The target is a DUF1572 domain-containing protein from the Bacteroidota/Chlorobiota group, and the sequence used may be a single domain of it.

Target sequence: MQNITREFIESSAGYIKQNFPRIEKCFSELNEDDIWYKPNLSSNSIGNLVLHLCGNITQYIISALGGKADSRDRDLEFSAAGGYKKADLLAKIKEVSDSATVIISSLDEEQLLRSYSVQGYEKSGIAIVVHVTEHFSYHTGQIVFQTKMMKDIDTGFYRGKDLNIKNK

The site is a patch of helices and connecting loops, and it faces the second and third helices of a 65-residue minibinder.

Starting binder: MKEYSAADQEQLIRELREAVERGAPRDEVKSLARQLLDAQRQRGATPEGNKALGEAHAYLWKNQP

Backbone model:
Amino acid sequence: MQNITREFIESSAGYIKQNFPRIEKCFSELNEDDIWYKPNLSSNSIGNLVLHLCGNITQYIISALGGKADSRDRDLEFSAAGGYKKADLLAKIKEVSDSATVIISSLDEEQLLRSYSVQGYEKSGIAIVVHVTEHFSYHTGQIVFQTKMMKDIDTGFYRGKDLNIKNK
Amino acid sequence: MKEYSAADQEQLIRELREAVERGAPRDEVKSLARQLLDAQRQRGATPEGNKALGEAHAYLWKNQP
Repeated sequence: MQNITREFIESSAGYIKQNFPRIEKCFSELNEDDIWYKPNLSSNSIGNLVLHLCGNITQYIISALGGKADSRDRDLEFSAAGGYKKADLLAKIKEVSDSATVIISSLDEEQLLRSYSVQGYEKSGIAIVVHVTEHFSYHTGQIVFQTKMMKDIDTGFYRGKDLNIKNK
Repeated sequence: MKEYSAADQEQLIRELREAVERGAPRDEVKSLARQLLDAQRQRGATPEGNKALGEAHAYLWKNQP
């Protein structure tokens, strides 16, 4: 039996889970140098975006909702170039995404309505989950776009689906 | 407000990489990384500095409390 809490949790976790396979596909097309390539002086590398996603998800879900200590070094996420192999970055975002999904799936209504202090903001559990869901997709979109710009590839996320089907 | 010369920036890069290599306490690595970030804000980022900061991030992540 579905209620609003279960529906919110299942939908949110579902959208969060979609991101890793997309990042993984992008990484399969990129070499070690591509990960740290910046398209121009004002843009971040794919490596920066992955570290940023790891930091955001950890701070908002794993720390604020999950109770782990907050040790995020946000400034380093965008200044870094190297220090990780491609496989290490991929493993890192997978571990963080999986941990976040487990925590979200365990939440109850009281935790969703409770107020938390996170990154200097006061946010409900709902607002935290919505933020991470939106933010993860936003930067996954940037990673996909940069990968397509660099490699001119078909990512195939929807291969075999007819996306022109209309609502009945 | 501290001013950083080019030699200061180069020394901070070496010190940060050395601290990470020897397994220094987290607070030491954080302090050096902060100083290198400040130097980069004044003088501009360098490939070597960004590499040292990436190594520091990996170290701090692995050694989270």

On the target, the site includes the helical residues Leu51, Cys54, Asp75, Leu76, Ser79, Lys92 and Val96, and the loop residues Lys68, Ser71, Asp73 and Ala80 to Tyr84. All structures and outcomes below come from a structural model, so they are plausible predictions that no experiment has checked. Mutations are always in the binder, and each mutant is compared with the template, the best design up to that point.

The first mutant has alanine in place of Gly54, a third-helix residue that grazes the target loop from Ala80 to Tyr84. It is expected to be a much weaker binder. The model cannot place it reliably on the target, probably because the helix lies too close to the loop to admit even a methyl group.

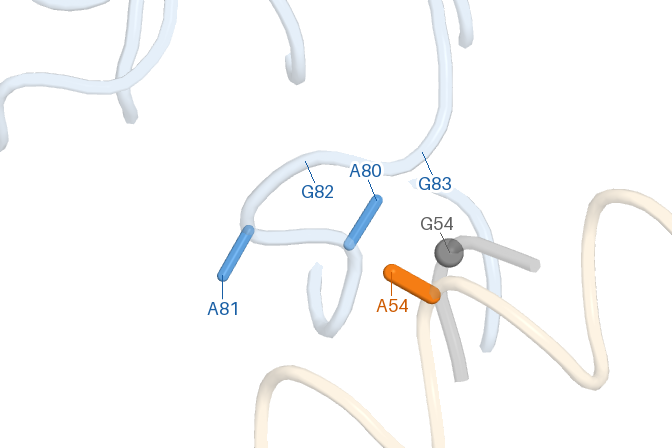
Alanine in place of Gly54 beside target Ala80 to Gly83, with the old side chain in gray, the new one in orange and target residues in blue. Throughout, dashed lines are the polar contacts of just the one model drawn; a bond that most other predictions lack is treated as absent in the text.

In the second helix, glutamate is tried in place of Arg26, which has only a glancing contact with target Ser71. This is predicted to impair binding severely. Glu26 makes no lasting contact, binder Pro65 leaves Ser71, and binder Ala58 loses its backbone hydrogen bond to target Tyr84 while meeting Gly83. The small original contact does not explain so large an effect, but the charge reversal may be unwelcome at a site bearing Asp73 and Asp75.

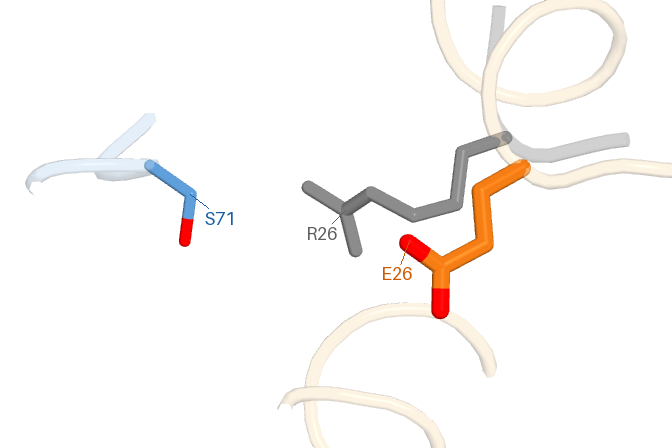
Glutamate in place of Arg26, with target Ser71.

The next mutant combines glutamate in place of Asn50 with alanine in place of Lys51. Asn50 rests against target Ala81, sharing a backbone hydrogen bond with it, and Lys51 brushes the same residue. The pair is predicted to be strongly deleterious. No dependable complex emerges. Both mutations make the binder more negative, which may matter, but their effects cannot be separated.

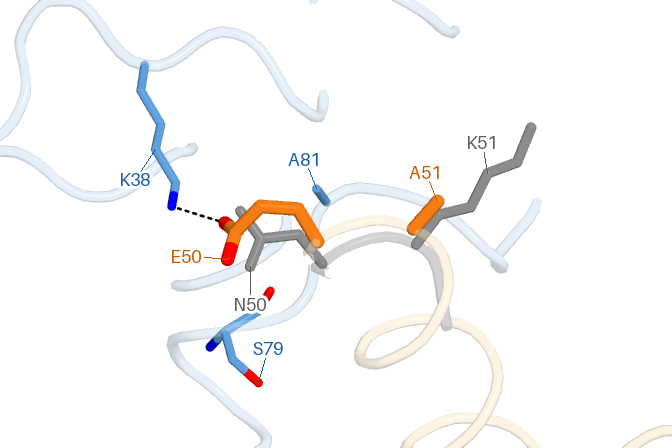
Glutamate in place of Asn50 and alanine in place of Lys51, with target Lys38, Ser79 and Ala81.

Further along the third helix, glutamine in place of His57 is paired with alanine in place of Trp61. His57 lies against target Leu51, Leu76 and Tyr84 and hydrogen-bonds to the tyrosine, while Trp61 covers target Cys54, Lys92 and Val96. This mutant is predicted to bind far more weakly, and its position on the target is uncertain. Removing both rings probably strips away much of the buried surface, though the share of each is unknown.

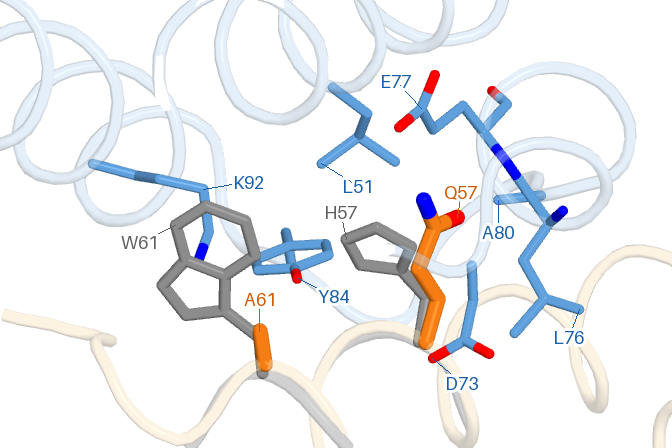
Glutamine in place of His57 and alanine in place of Trp61, laid onto the template's pose, with target residues including Leu51, Leu76, Tyr84 and Lys92.

Another mutant carries isoleucine in place of Ala58 and aspartate in place of Pro65. Ala58 sits against target Tyr84 and hydrogen-bonds to it through the backbone, and Pro65, the last residue, touches target Ser71. Together they are predicted to diminish binding greatly. The model finds no convincing arrangement. Crowding at Tyr84 or the added charge could be responsible, and this mutant alone cannot distinguish them.

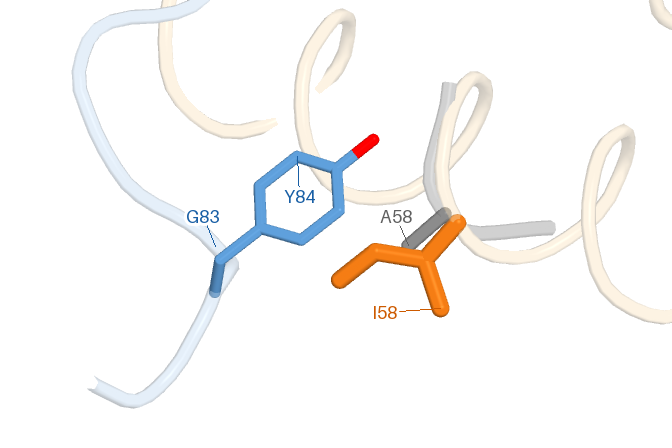
Isoleucine in place of Ala58, with target Gly83 and Tyr84.

Arginine in place of Lys30 alters a second-helix residue that only just reaches target Asp73. The mutation is predicted to improve binding, and this mutant becomes the template. Arg30 forms a salt bridge with Asp73 and a hydrogen bond to the backbone of target Ser71. The charge is unchanged, so the gain likely comes from the longer reach and multiple donors of the guanidinium group.

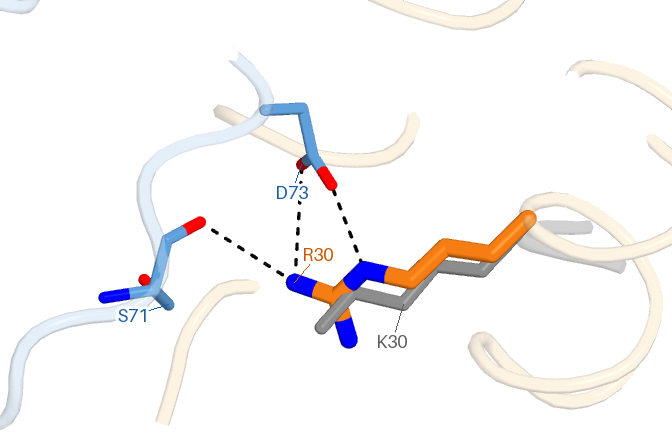
Arginine in place of Lys30, with target Ser71 and Asp73.

In the binder's tail, methionine in place of Gln64 replaces an amide that hydrogen-bonds to target Ser71. The mutant is expected to be a weaker binder. Met64 merely skims the serine, and its largely nonpolar side chain seems a poor substitute at this polar spot.

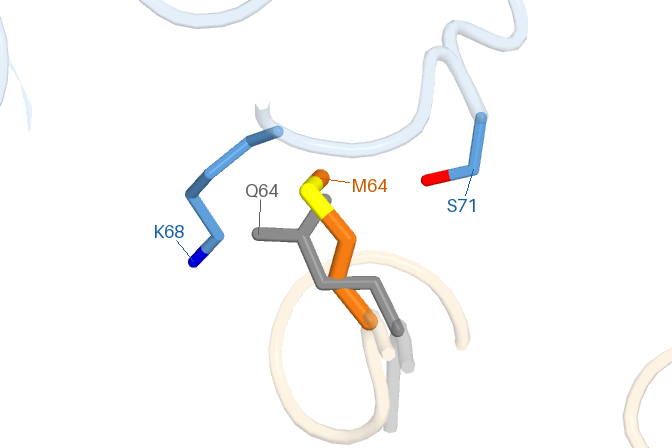
Methionine in place of Gln64, with target Lys68 and Ser71.

Aspartate in place of Trp61 changes the residue that covers target Cys54, Lys92 and Val96. It is predicted to impair binding greatly. Asp61 makes a salt bridge with Lys92 and a hydrogen bond to target Tyr84, but no longer reaches Cys54 or Val96. These polar contacts apparently cannot repay the loss of a broad hydrophobic ring.

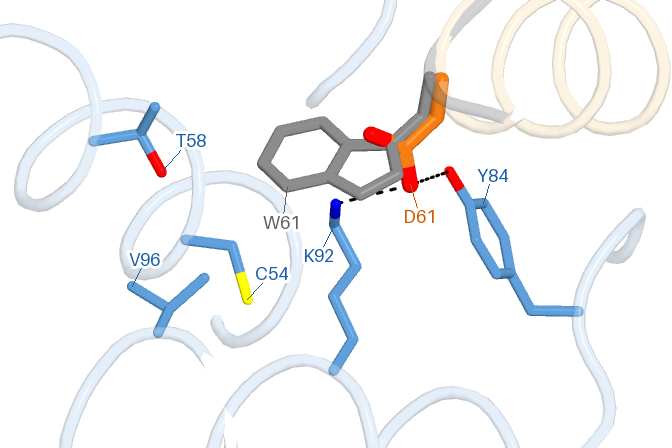
Aspartate in place of Trp61, with target Cys54, Thr58, Tyr84, Lys92 and Val96.

Proline in place of Leu60 comes together with glutamate in place of Gln64. Leu60 lightly touches target Asp73 and Leu76, and Gln64 hydrogen-bonds to target Ser71. This mutant is predicted to bind much more weakly, with no trustworthy placement. Proline may distort the third helix and glutamate adds negative charge, but neither cause is isolated.

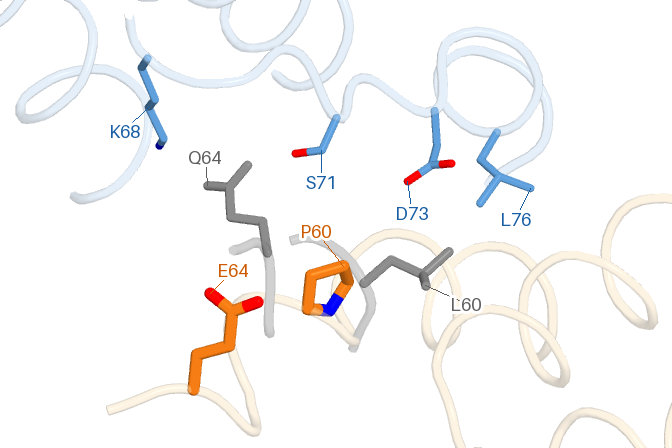
Proline in place of Leu60 and glutamate in place of Gln64, laid onto the template's pose, with target Lys68, Ser71, Asp73 and Leu76.

Isoleucine in place of Ala58, the neighbor of target Tyr84, is now tried alone. It is predicted to be highly deleterious. The complex is again poorly defined, so this mutation could account for the earlier result without any change to Pro65. A bulky, branched side chain probably keeps the helix from settling against the tyrosine.

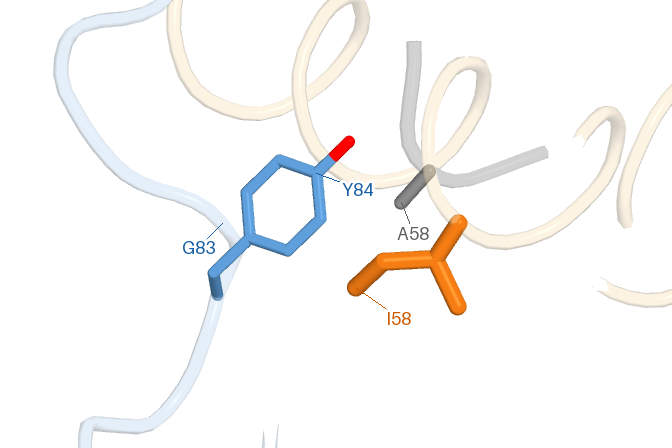
Isoleucine in place of Ala58 as a single mutation, with target Gly83 and Tyr84.

Phenylalanine in place of Ala56 enlarges a third-helix residue that makes marginal contact with target Leu76. The result is expected to be a far weaker binder. The model does not settle on a binding mode. The ring may crowd Leu76 or disturb the packing of the binder's own helices.

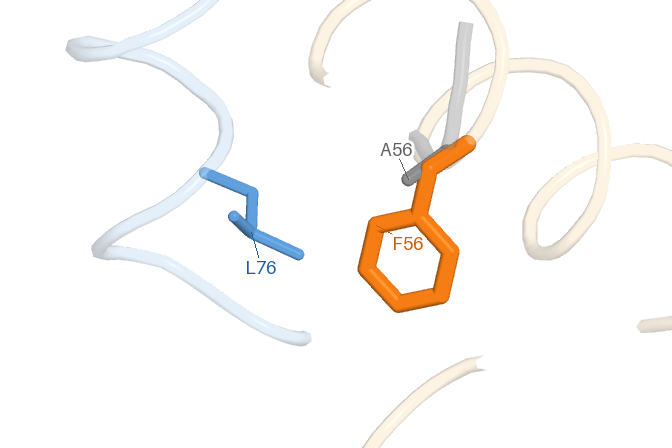
Phenylalanine in place of Ala56, with target Leu76.

The following mutant has histidine in place of Asn50, which in this template touches target Ser79 and shares a backbone hydrogen bond with Ala81. The mutation is predicted to be neutral, and the template stays. His50 keeps that bond, lies against both residues and hydrogen-bonds to the Ser79 backbone, while binder Leu53 also meets Ser79. The extra contacts bring no evident gain, for reasons the structure does not reveal.

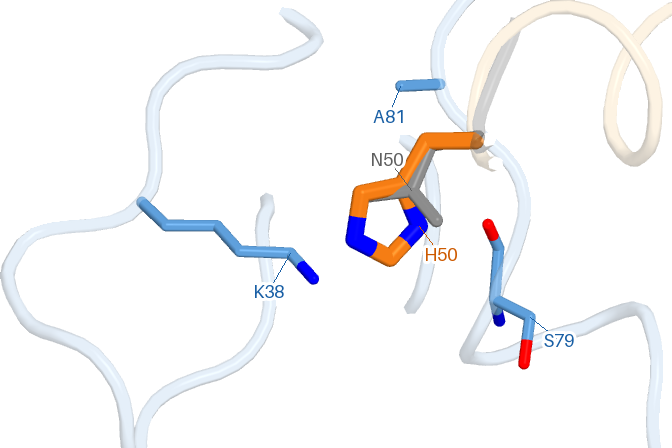
Histidine in place of Asn50, with target Lys38, Ser79 and Ala81.

Serine in place of Asn50 is then combined with arginine in place of Lys51. The asparagine contacts target Ser79 and Ala81 as before, and the lysine grazes Ala81. This pair is predicted to boost binding, and both mutations enter the template. Ser50 rests on Ala81 and preserves the backbone bond, Arg51 skirts target Ala81 to Gly83, and binder Gln64 now touches target Lys68. The smaller serine may let the helix seat better, but this mutant cannot assign the credit.

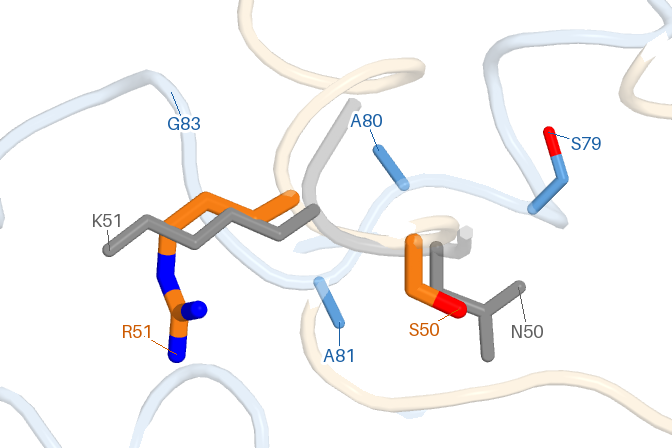
Serine in place of Asn50 and arginine in place of Lys51, with target Ser79, Ala80, Ala81 and Gly83.

Aspartate in place of Gln64 shortens the residue that touches target Lys68 and hydrogen-bonds to Ser71. It is predicted to diminish binding sharply. Yet Asp64 retains a hydrogen bond to Ser71 and adds a salt bridge with Lys68, so the contacts do not explain the loss. Taken with the methionine and glutamate mutants, this suggests that the position prefers a polar but uncharged side chain.

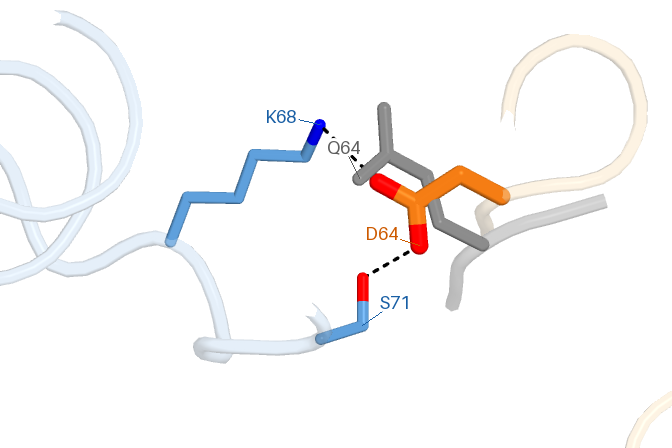
Aspartate in place of Gln64, with target Lys68 and Ser71.

Histidine in place of Leu53 changes a third-helix residue that leans on target Leu76. The mutant is predicted to bind more tightly and is adopted as the template. His53 keeps the Leu76 contact and also lies against target Ser79, forming a hydrogen bond with it. A flat ring with polar nitrogens probably suits this boundary between a hydrophobic side chain and a hydroxyl.

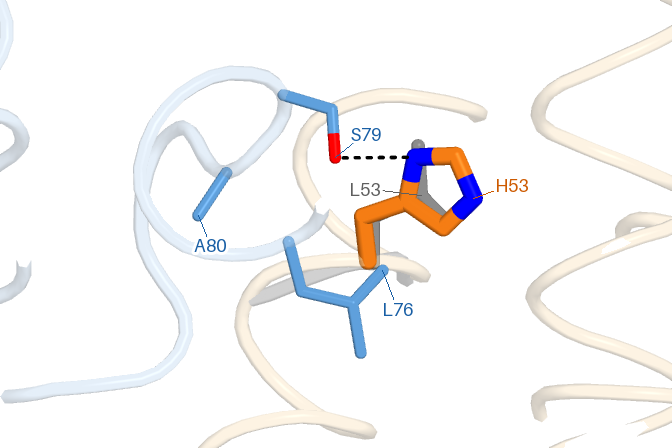
Histidine in place of Leu53, with target Leu76, Ser79 and Ala80.

Lysine in place of Arg51 restores the starting residue, at a position that now shares a backbone hydrogen bond with target Ala81. The reversion is predicted to be neutral and is not kept. The bond persists, as it needs no particular side chain, although binder His57 loses touch with target Leu51. This hints that Ser50 supplied the earlier gain, though the template has since changed.

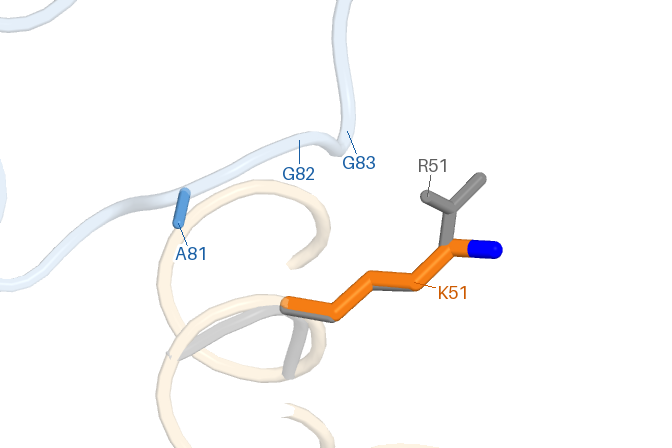
Lysine in place of Arg51, with target Ala81, Gly82 and Gly83.

Alanine in place of Arg41 trims a second-helix residue that forms a salt bridge with target Asp75. Binding is predicted to be essentially unchanged, and the template is retained. Ala41 has no persistent contact, and the backbone bond between binder Arg51 and target Ala81 also lapses. The bridge may be dispensable because binder Arg34 pairs with the same aspartate in the template.

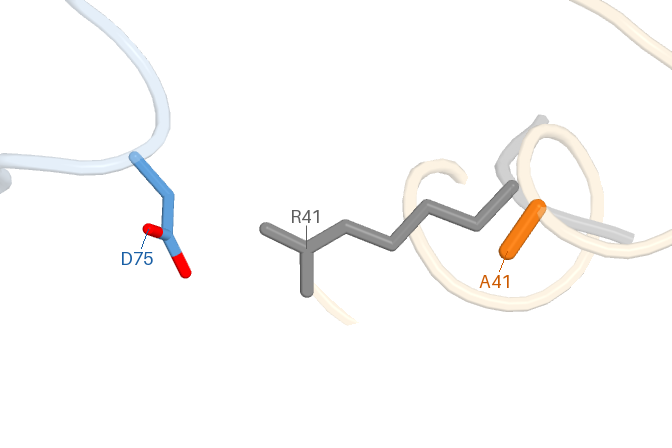
Alanine in place of Arg41, with target Asp75.

The best design overall carries Arg30, Ser50, Arg51 and His53. It is expected to be a much stronger binder than the starting design, and its interface is modelled with confidence.

Final binder: MKEYSAADQEQLIRELREAVERGAPRDEVRSLARQLLDAQRQRGATPEGSRAHGEAHAYLWKNQP

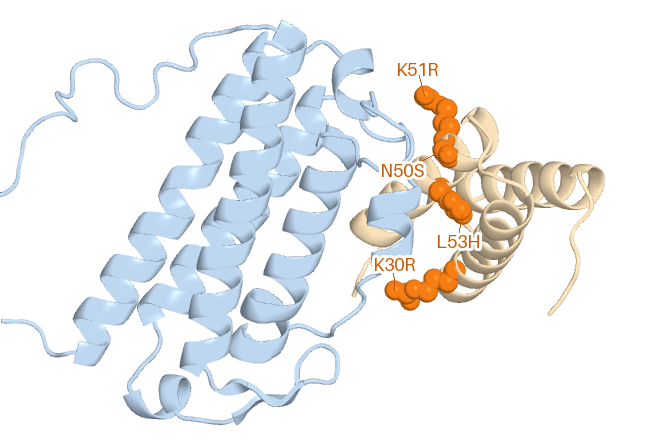
The final complex, with the target in pale blue, the binder in pale orange and the side chains that differ from the start as orange spheres.

For this target, the predictions favor a third helix that presents rings and small residues in close alternation. Trp61 supplies a large hydrophobic face for target Cys54, Thr58, Lys92 and Val96. His53 combines packing with a hydrogen bond at target Leu76 and Ser79, and His57 does likewise at Leu76 and Tyr84, although it was never mutated alone. Between them, Gly54, Ala56 and Ala58 are best left small. Binder positions 50 and 51 meet target Ala81 through the backbone, with serine favored at 50 and either arginine or lysine at 51.

On the second helix, the predictions favor arginine at 30 for target Ser71 and Asp73, with Arg26 retained and Arg34 facing Asp75, whereas Arg41 appears optional. In the tail, the uncharged amide of Gln64 suits target Ser71. The changes to avoid are added bulk at 54, 56 or 58, loss of the tryptophan, probably proline within the third helix, and acidic residues at 26, 61 or 64, even where they form a new salt bridge.